The target is an archaeal Lrp/AsnC family transcriptional regulator.

Target sequence: MITCYVLINVESKHEEQVFKELYALKEVEGIQEVFGQYDIIIKTSAENITTLRKQVIEKIRGVRGVLHSTTLITAEGGR

Starting nanobody (VHH) sequence: QVQLQQSGGGLVQAGGSLRLSCAASGRTSDILYAGWFRQAPGKEREFVGGILWLIGELTYADSVRGRFTISRDDAKATVYLQMNSLKPEDTAVYYCATPLWILKSSPRPANIIWGQGTQVTVSS

The two are predicted to dock like this:
């Protein structure tokens, strides 16, 4: 099981709609709004890299209003 | 649960420096972002700057860029705000804050933890 964080930039005027759609994805375990260069952070997990890309990242990037996403993969347990 | 304890602050002359601290306790491994905000009397609370903990990315409001610096101590789960070249308009109560995860497994109504606030007063 791989834990990852997805850092998301959102198109202006789509913030509420994007947040709601991302929260509705069952693959999303946690979500936060943040300040600064990124708008939203997502916490998610997948069995492996292939599953992560195909079943999670593609769904996130498919939400209308998501401009960019950057995925961070951490060792299990984080630090 | 996470608690934030602020320290530092006080009275300083224009041009001076102060360092604020914000120490987290509780489930500190869940901290992914920490922000600094300030509220002057009669004004709205405004963003000062913040750090995305996981990658160390720093962001500053235009009004403080170049004068304020954010740093952290991972071992102590503490974020700092170093304020240099202080001006009277920097006078405010300063707050640190960390957004809580909105978790599907444990939904909660409140999702931002705030420190107690620290007064900074800059005299001319």
């Amino acid at each position: 099981m791989i834990t990852c964080y997805v850092l998301i930039n959102v198109e202006s005027k789509h913030e509420e709609q994007v947040f709601k759609e991302l929260y509705a994805l069952k693959e999303v375990e946690g979500i936060q709004e943040v300040f600064g260069q990124y708008d939203i952070i997502i916490k998610t997990s997948a069995e492996n890299i292939t599953t992560l890309r195909k079943q999670v990242i593609e769904k996130i990037r498919g939400v209308r209003g998501v401009l960019h996403s950057t995925t961070l993969i951490t060792a299990e347990g984080g630090r | 649960q996470v608690q934030l304890q602020q320290s530092g602050g006080g009275l300083v002359q224009a041009g001076g420096s102060l360092r604020l601290s914000c120490a987290a306790s509780g489930r500190t491994s869940d901290i992914l972002y920490a922000g600094w905000f300030r509220q002057a009397p009669g004004k709205e609370r405004e963003f000062v700057g913040g750090i995305l903990w996981l990658i160390g990315e720093l962001t500053y409001a235009d009004s403080v860029r170049g004068r304020f610096t954010i740093s952290r101590d991972d071992a102590k789960a503490t974020v700092y705000l170093q304020m240099n070249s202080l001006k009277p308009e920097d006078t405010a109560v300063y707050y640190c804050a960390t957004p809580l995860w909105i978790l599907k497994s444990s939904p909660r109504p409140a999702n931002i933890i705030w420190g107690q606030g620290t007064q900074v007063t800059v005299s001319s």

All structures and binding outcomes described here are computed predictions, not experimental measurements.

## Round 1: Tyr33Lys

Tyr33, in the binder's CDR1 loop, rests against target Val34 and Phe35 and hydrogen-bonds to the Phe35 backbone. With Tyr33Lys, predicted affinity is lower, so the starting design remains the running best. The variant cannot be placed reliably on the target. A flexible, charged chain is probably a poor substitute for a ring beside these nonpolar residues.

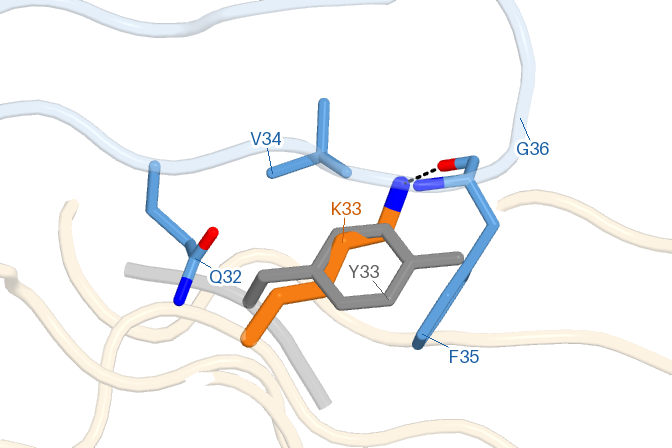
Tyr33Lys, with the old side chain in gray, the new one in orange, and target Gln32, Val34, Phe35 and Gly36 in blue. Throughout, dashed lines are the polar contacts of just the one model drawn; some don't hold up in repeat predictions, and the text doesn't count them.

## Round 2: Leu52Asn

Leu52Asn puts a polar amide in CDR2, where leucine only grazes target Leu7, Tyr38 and Ile41. The variant comes out ahead in the prediction and becomes the running best.

Asn52 still brushes Leu7 and Tyr38. Elsewhere, binder Tyr33, Pro99 and Lys104 gain packing against target Ile41, Val34 and Glu29, respectively, while binder Glu57 loses its packing with Tyr38 and binder Ile102 with Ile31. The benefit may come from this resettling, since the contacts of Asn52 explain little.

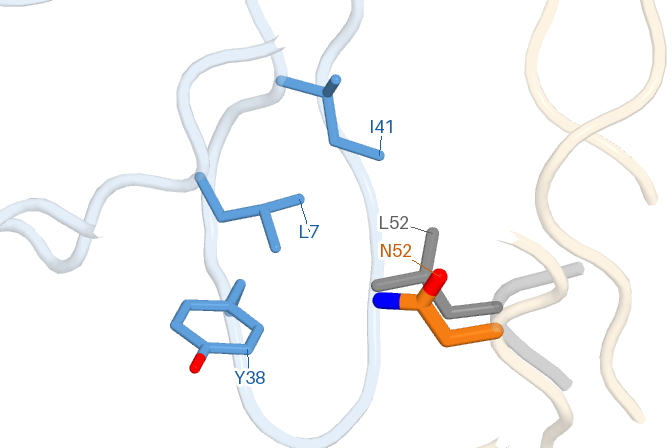
Leu52Asn beside target Leu7, Tyr38 and Ile41.

## Round 3: Ala110Leu

Ala110Leu enlarges a CDR3 residue that just reaches target Glu33. The predicted effect is negative, and alanine stays. Leu110 finds no lasting partner on the target. It may disturb the loop, but the contacts do not reveal the cause.

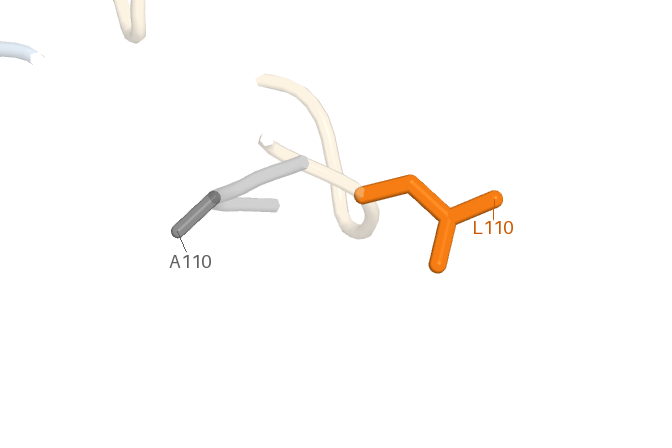
Ala110Leu, with the old binder laid onto the new pose and no target residue near enough to draw.

## Round 4: Leu54Gly

In CDR2, Leu54 lies against target Tyr5, Ile41 and Leu72, and Leu54Gly removes its side chain. Predicted affinity is far lower than for the running best, and no dependable binding arrangement emerges. Glycine likely leaves this hydrophobic patch uncovered and may also loosen the loop.

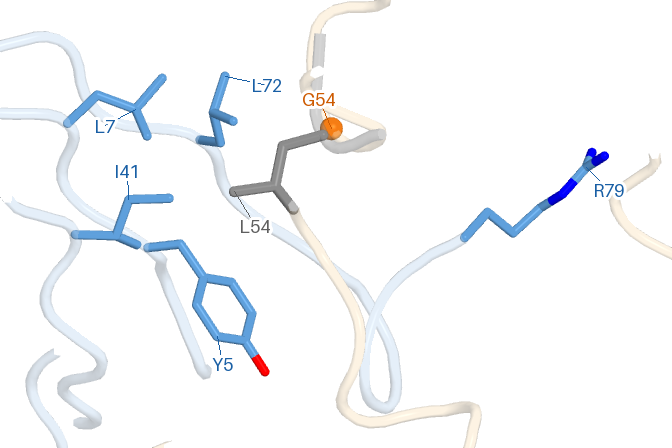
Leu54Gly with target Tyr5, Leu7, Ile41, Leu72 and Arg79.

## Round 5: Leu54Val

Leu54Val puts a shorter hydrophobic residue where leucine meets target Tyr5, Ile41 and Leu72. It scores far below the running best, so leucine is retained. The modelled complex is again uncertain. Hydrophobicity alone seems insufficient: valine branches closer to the backbone and probably cannot reach into the patch as leucine does.

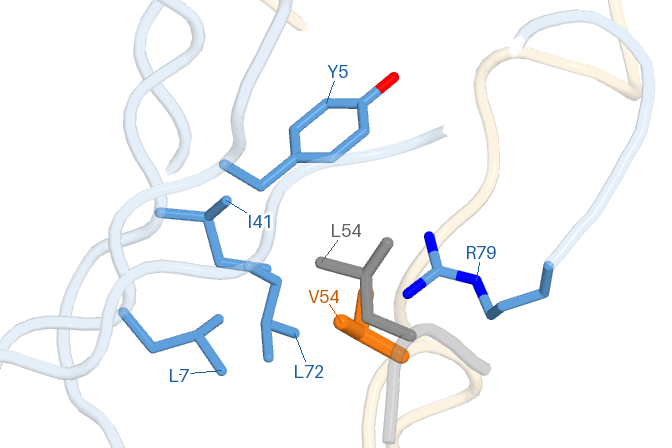
Leu54Val with target Tyr5, Leu7, Ile41, Leu72 and Arg79.

## Round 6: Ile55Val and Leu103Ile

Ile55Val trims a CDR2 residue that contacts target Leu72, while Leu103Ile reshapes a CDR3 residue that skims target Tyr23, Glu29 and Gly30. The pair underperforms in silico and is dropped. There is no trustworthy structure from which to read new contacts. Shorter reach at 55 or altered branching at 103 could be responsible, and this round cannot separate them.

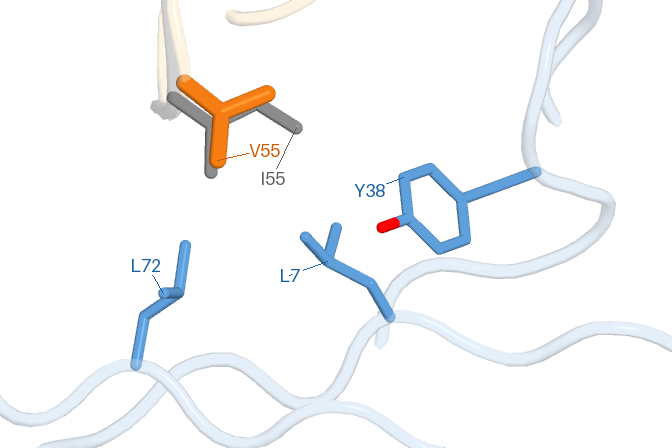
Ile55Val near target Leu7, Tyr38 and Leu72.

## Round 7: Trp101Lys

Trp101 in CDR3 spreads across target Tyr5, Gly30, Ile31, Gln32, Ile41, Ile42 and Lys43. Trp101Lys comes out far behind in the prediction, with no convincing placement on the target, and tryptophan stays. A narrow lysine presumably cannot cover the strand surface that the flat indole ring does, and its positive charge may be unwelcome beside target Lys43.

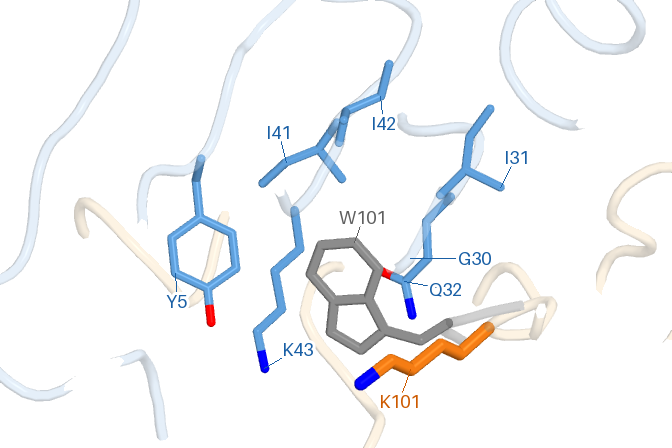
Trp101Lys among target Tyr5, Gly30, Ile31, Gln32, Ile41, Ile42 and Lys43.

## Round 8: Pro99Val

Pro99Val replaces a CDR3 proline that sits against target Gln32, Val34 and Phe35. Predicted affinity is higher, and the change joins Asn52 in the running best.

Val99 itself keeps only the packing with Gln32. However, binder Leu100 gains a backbone hydrogen bond to target Gln32, and binder Leu32 trades target Tyr5 for Gln32 and Val34. Binder Tyr33 and Leu54 lose their packing with target Ile41 and Leu72, respectively. Proline restricts backbone geometry, so replacing it may let the loop settle better along the target strand.

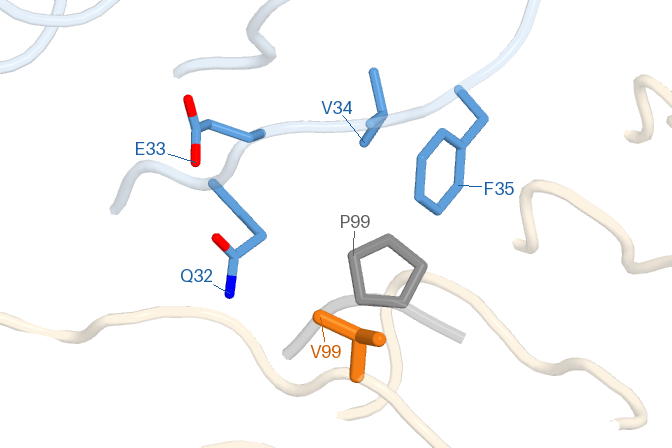
Pro99Val alongside target Gln32, Glu33, Val34 and Phe35.

## Round 9: Ser29Glu and Leu54Pro

Ser29Glu alters a CDR1 residue with no persistent target contact, and Leu54Pro replaces the leucine now resting on target Tyr5 and Ile41. Together they score far below the running best, and neither is kept.

Glu29 likewise finds no partner, and Pro54 retains only Tyr5. Binder Ile55 shifts from target Tyr38 to Leu72, while binder Glu57 loses its packing with target Gln37 and its hydrogen bond to that residue's backbone. Distortion of CDR2 by proline is plausible, although a cost from Glu29 cannot be excluded.

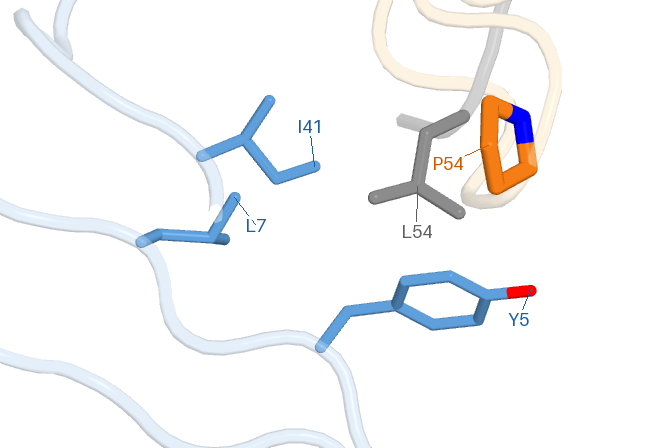
Leu54Pro with target Tyr5, Leu7 and Ile41.

## Round 10: Tyr33Phe

Tyr33Phe removes the hydroxyl from a CDR1 ring that at this stage packs only against target Phe35. It outperforms the running best in silico and is carried forward. Phe33 makes the same contact, so the gain has no obvious structural explanation. Taken with Tyr33Lys, it suggests that the ring matters and the hydroxyl is dispensable.

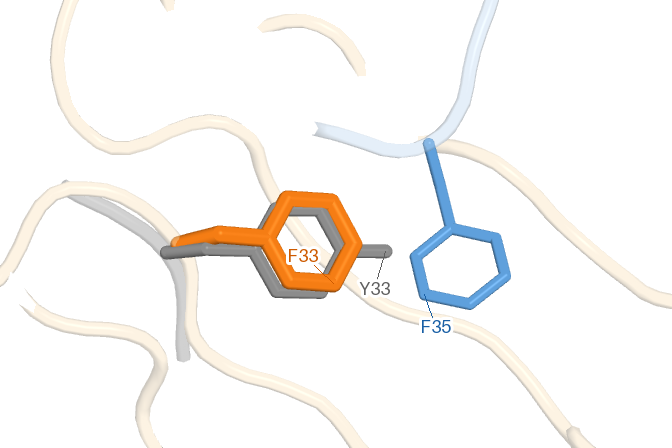
Tyr33Phe next to target Phe35.

## Round 11: Leu54His

Leu54His introduces a polar ring where the binder's leucine meets target Tyr5 and Ile41. The predicted effect is strongly negative, and leucine remains.

His54 touches Tyr5 and hydrogen-bonds to it, but loses Ile41. Binder Ile55 again moves from target Tyr38 to Leu72, and binder Glu57 loses both its contact with target Gly36 and its bond to the Gln37 backbone. The new hydrogen bond apparently cannot repay the loss of leucine's nonpolar fit.

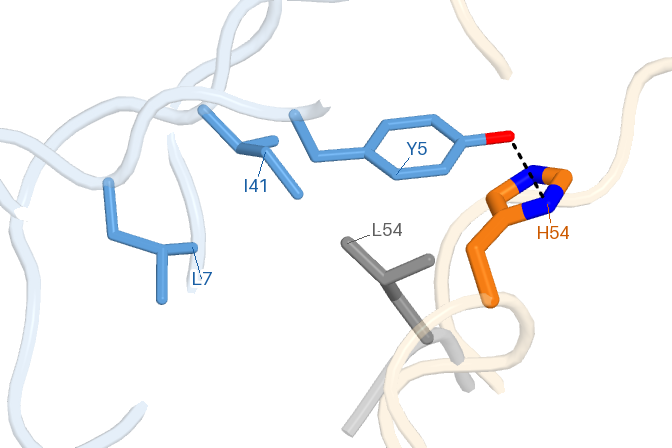
Leu54His with target Tyr5, Leu7 and Ile41.

## Round 12: Leu100Val

Leu100Val changes a CDR3 residue that engages target Gln32 through a backbone hydrogen bond. Predicted affinity is much lower, and the change is discarded. The binder's position is too uncertain to interpret. Valine's branching near the main chain may disturb the loop, since a side chain can shape a binding surface without itself packing against the target.

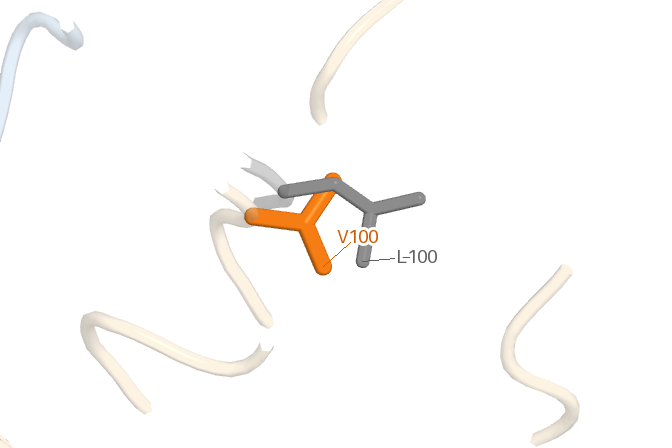
Leu100Val, with no target residue near enough to draw.

## Round 13: Val99Leu

Val99Leu lengthens the CDR3 side chain that lies against target Gln32. The design scores above the running best and takes its place. Leu99 keeps Gln32 and also reaches target Phe35, while binder Phe33 gains contact with target Val34. The extra length probably fills nonpolar space around Phe35 without bringing back proline's constraint.

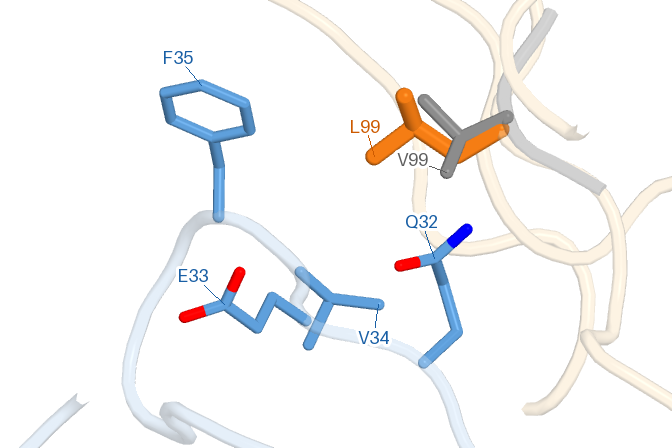
Val99Leu alongside target Gln32, Glu33, Val34 and Phe35.

## Round 14: Leu99Gln and Ile102Val

Leu99Gln and Ile102Val both fall in CDR3. Leu99 contacts target Gln32 and Phe35, while Ile102 touches target Ile31 and Gln32 and shares a backbone-to-backbone hydrogen bond with Ile31. The pair comes out far behind in the prediction and is not adopted.

Gln99 preserves leucine's contacts and adds a hydrogen bond to the target's Glu33 backbone. Val102 holds on to Ile31 but loses Gln32. Binder Ile112 gains target Phe35, whereas binder Leu54 loses Ile41 and binder Glu57 loses its bond to the Gln37 backbone. Burying a polar amide and shrinking a hydrophobic side chain could each carry a cost.

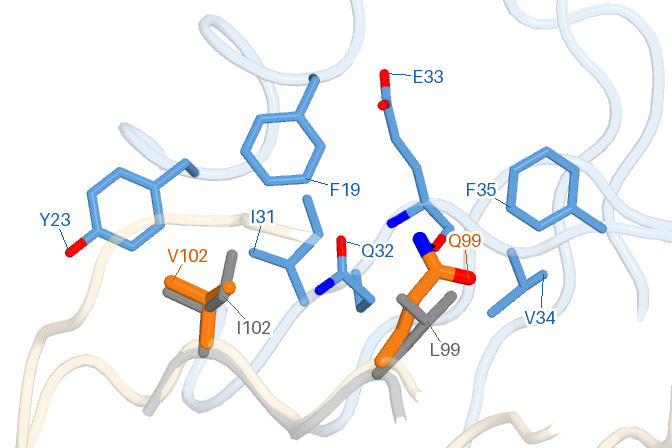
Leu99Gln and Ile102Val with target Phe19, Tyr23 and Ile31 through Phe35.

## Round 15: Leu103Tyr and Ser106Arg

Leu103Tyr replaces a CDR3 residue in only glancing contact with target Glu29 and Gly30, and Ser106Arg replaces one with no stable target partner. Predicted affinity is higher, and both changes enter the running best.

Tyr103 lies against target Gly30 and Lys43, Arg106 makes no lasting contact, and binder Lys104 loses a hydrogen bond to the target's Val28 backbone. A flat ring plausibly suits the surface formed by glycine and lysine's carbon chain, but arginine may also contribute indirectly.

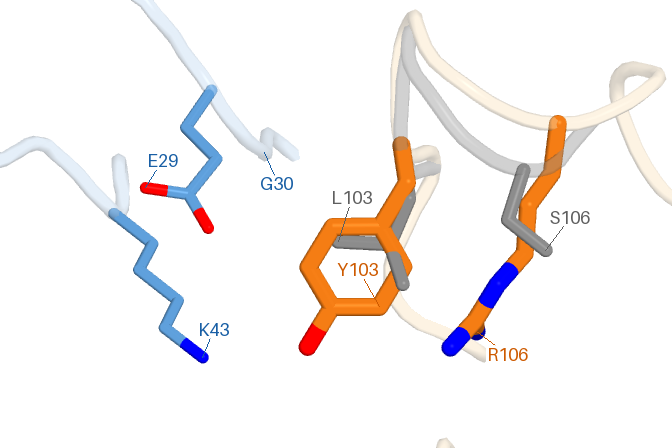
Leu103Tyr and Ser106Arg with target Glu29, Gly30 and Lys43.

## Round 16: Ile102Val

Ile102Val now comes alone, at a residue that packs against target Ile31 and pairs with its backbone. It underperforms in silico, so isoleucine stays. Val102 preserves these interactions and even adds target Tyr23, leaving the loss unexplained by contacts. The setback is smaller than in round 14, which hints that Gln99 added to that penalty, although the surrounding sequence differs.

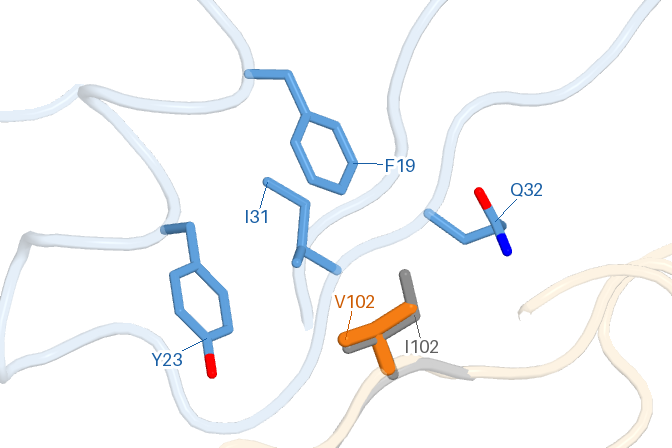
Ile102Val near target Phe19, Tyr23, Ile31 and Gln32.

## Round 17: Tyr103Gly

Tyr103Gly strips away the CDR3 ring that covers target Gly30 and Lys43. The variant scores far below the running best and is set aside, with no reliable model of its complex. Lost packing and a more flexible loop are both likely causes. This supports a role for the side chain at 103, without showing how much of the gain in round 15 belongs to tyrosine.

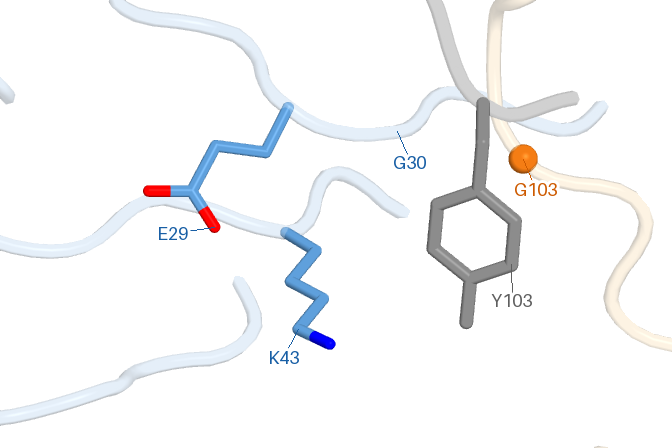
Tyr103Gly with target Glu29, Gly30 and Lys43.

## The final design

The best design is the one from round 15, which comes out far ahead of the start in the prediction and has a confidently modelled interface. It carries Tyr33Phe, Leu52Asn, Pro99Leu, Leu103Tyr and Ser106Arg.

Final sequence: QVQLQQSGGGLVQAGGSLRLSCAASGRTSDILFAGWFRQAPGKEREFVGGINWLIGELTYADSVRGRFTISRDDAKATVYLQMNSLKPEDTAVYYCATLLWIYKSRPRPANIIWGQGTQVTVSS

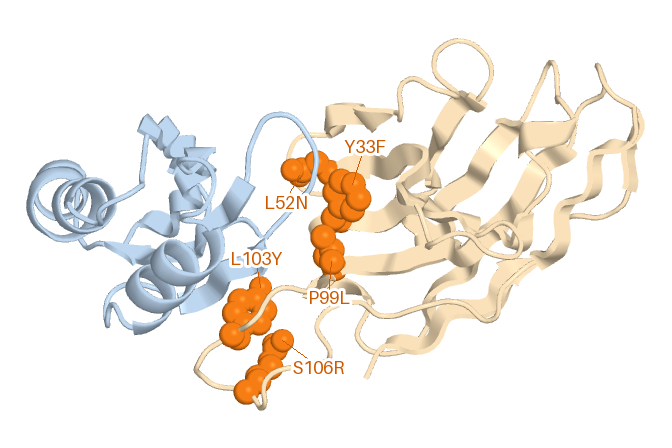
The whole final complex, with the target in pale blue, the binder in pale orange and side chains that differ from the start as orange spheres.

## What this target wants

The predictions favor a CDR3 that combines backbone hydrogen bonds with broad nonpolar packing. Binder Leu100, Ile102 and Lys104 bond to target Gln32, Ile31 and Glu29, respectively, and Lys104 also bonds to the backbone of target Tyr23 and Leu25. Large rings at binder positions 101 and 103 cover the surface around target Gly30 and Lys43.

Target Phe35 is best served by hydrophobic neighbors: the binder's Phe33 and Leu99, together with framework Phe37 and Phe47. In CDR2, the predictions favor asparagine over leucine at 52, and leucine at 54 against target Tyr5 and Ile41, with binder Glu57 bonded to target Gln37.

They argue against lysine at binder positions 33 and 101, glycine at 103, valine at 100 and 102, and glycine, valine or histidine at 54, probably along with proline. Where a leucine already fits, trading it for a polar residue appears unfavorable even when a new hydrogen bond forms.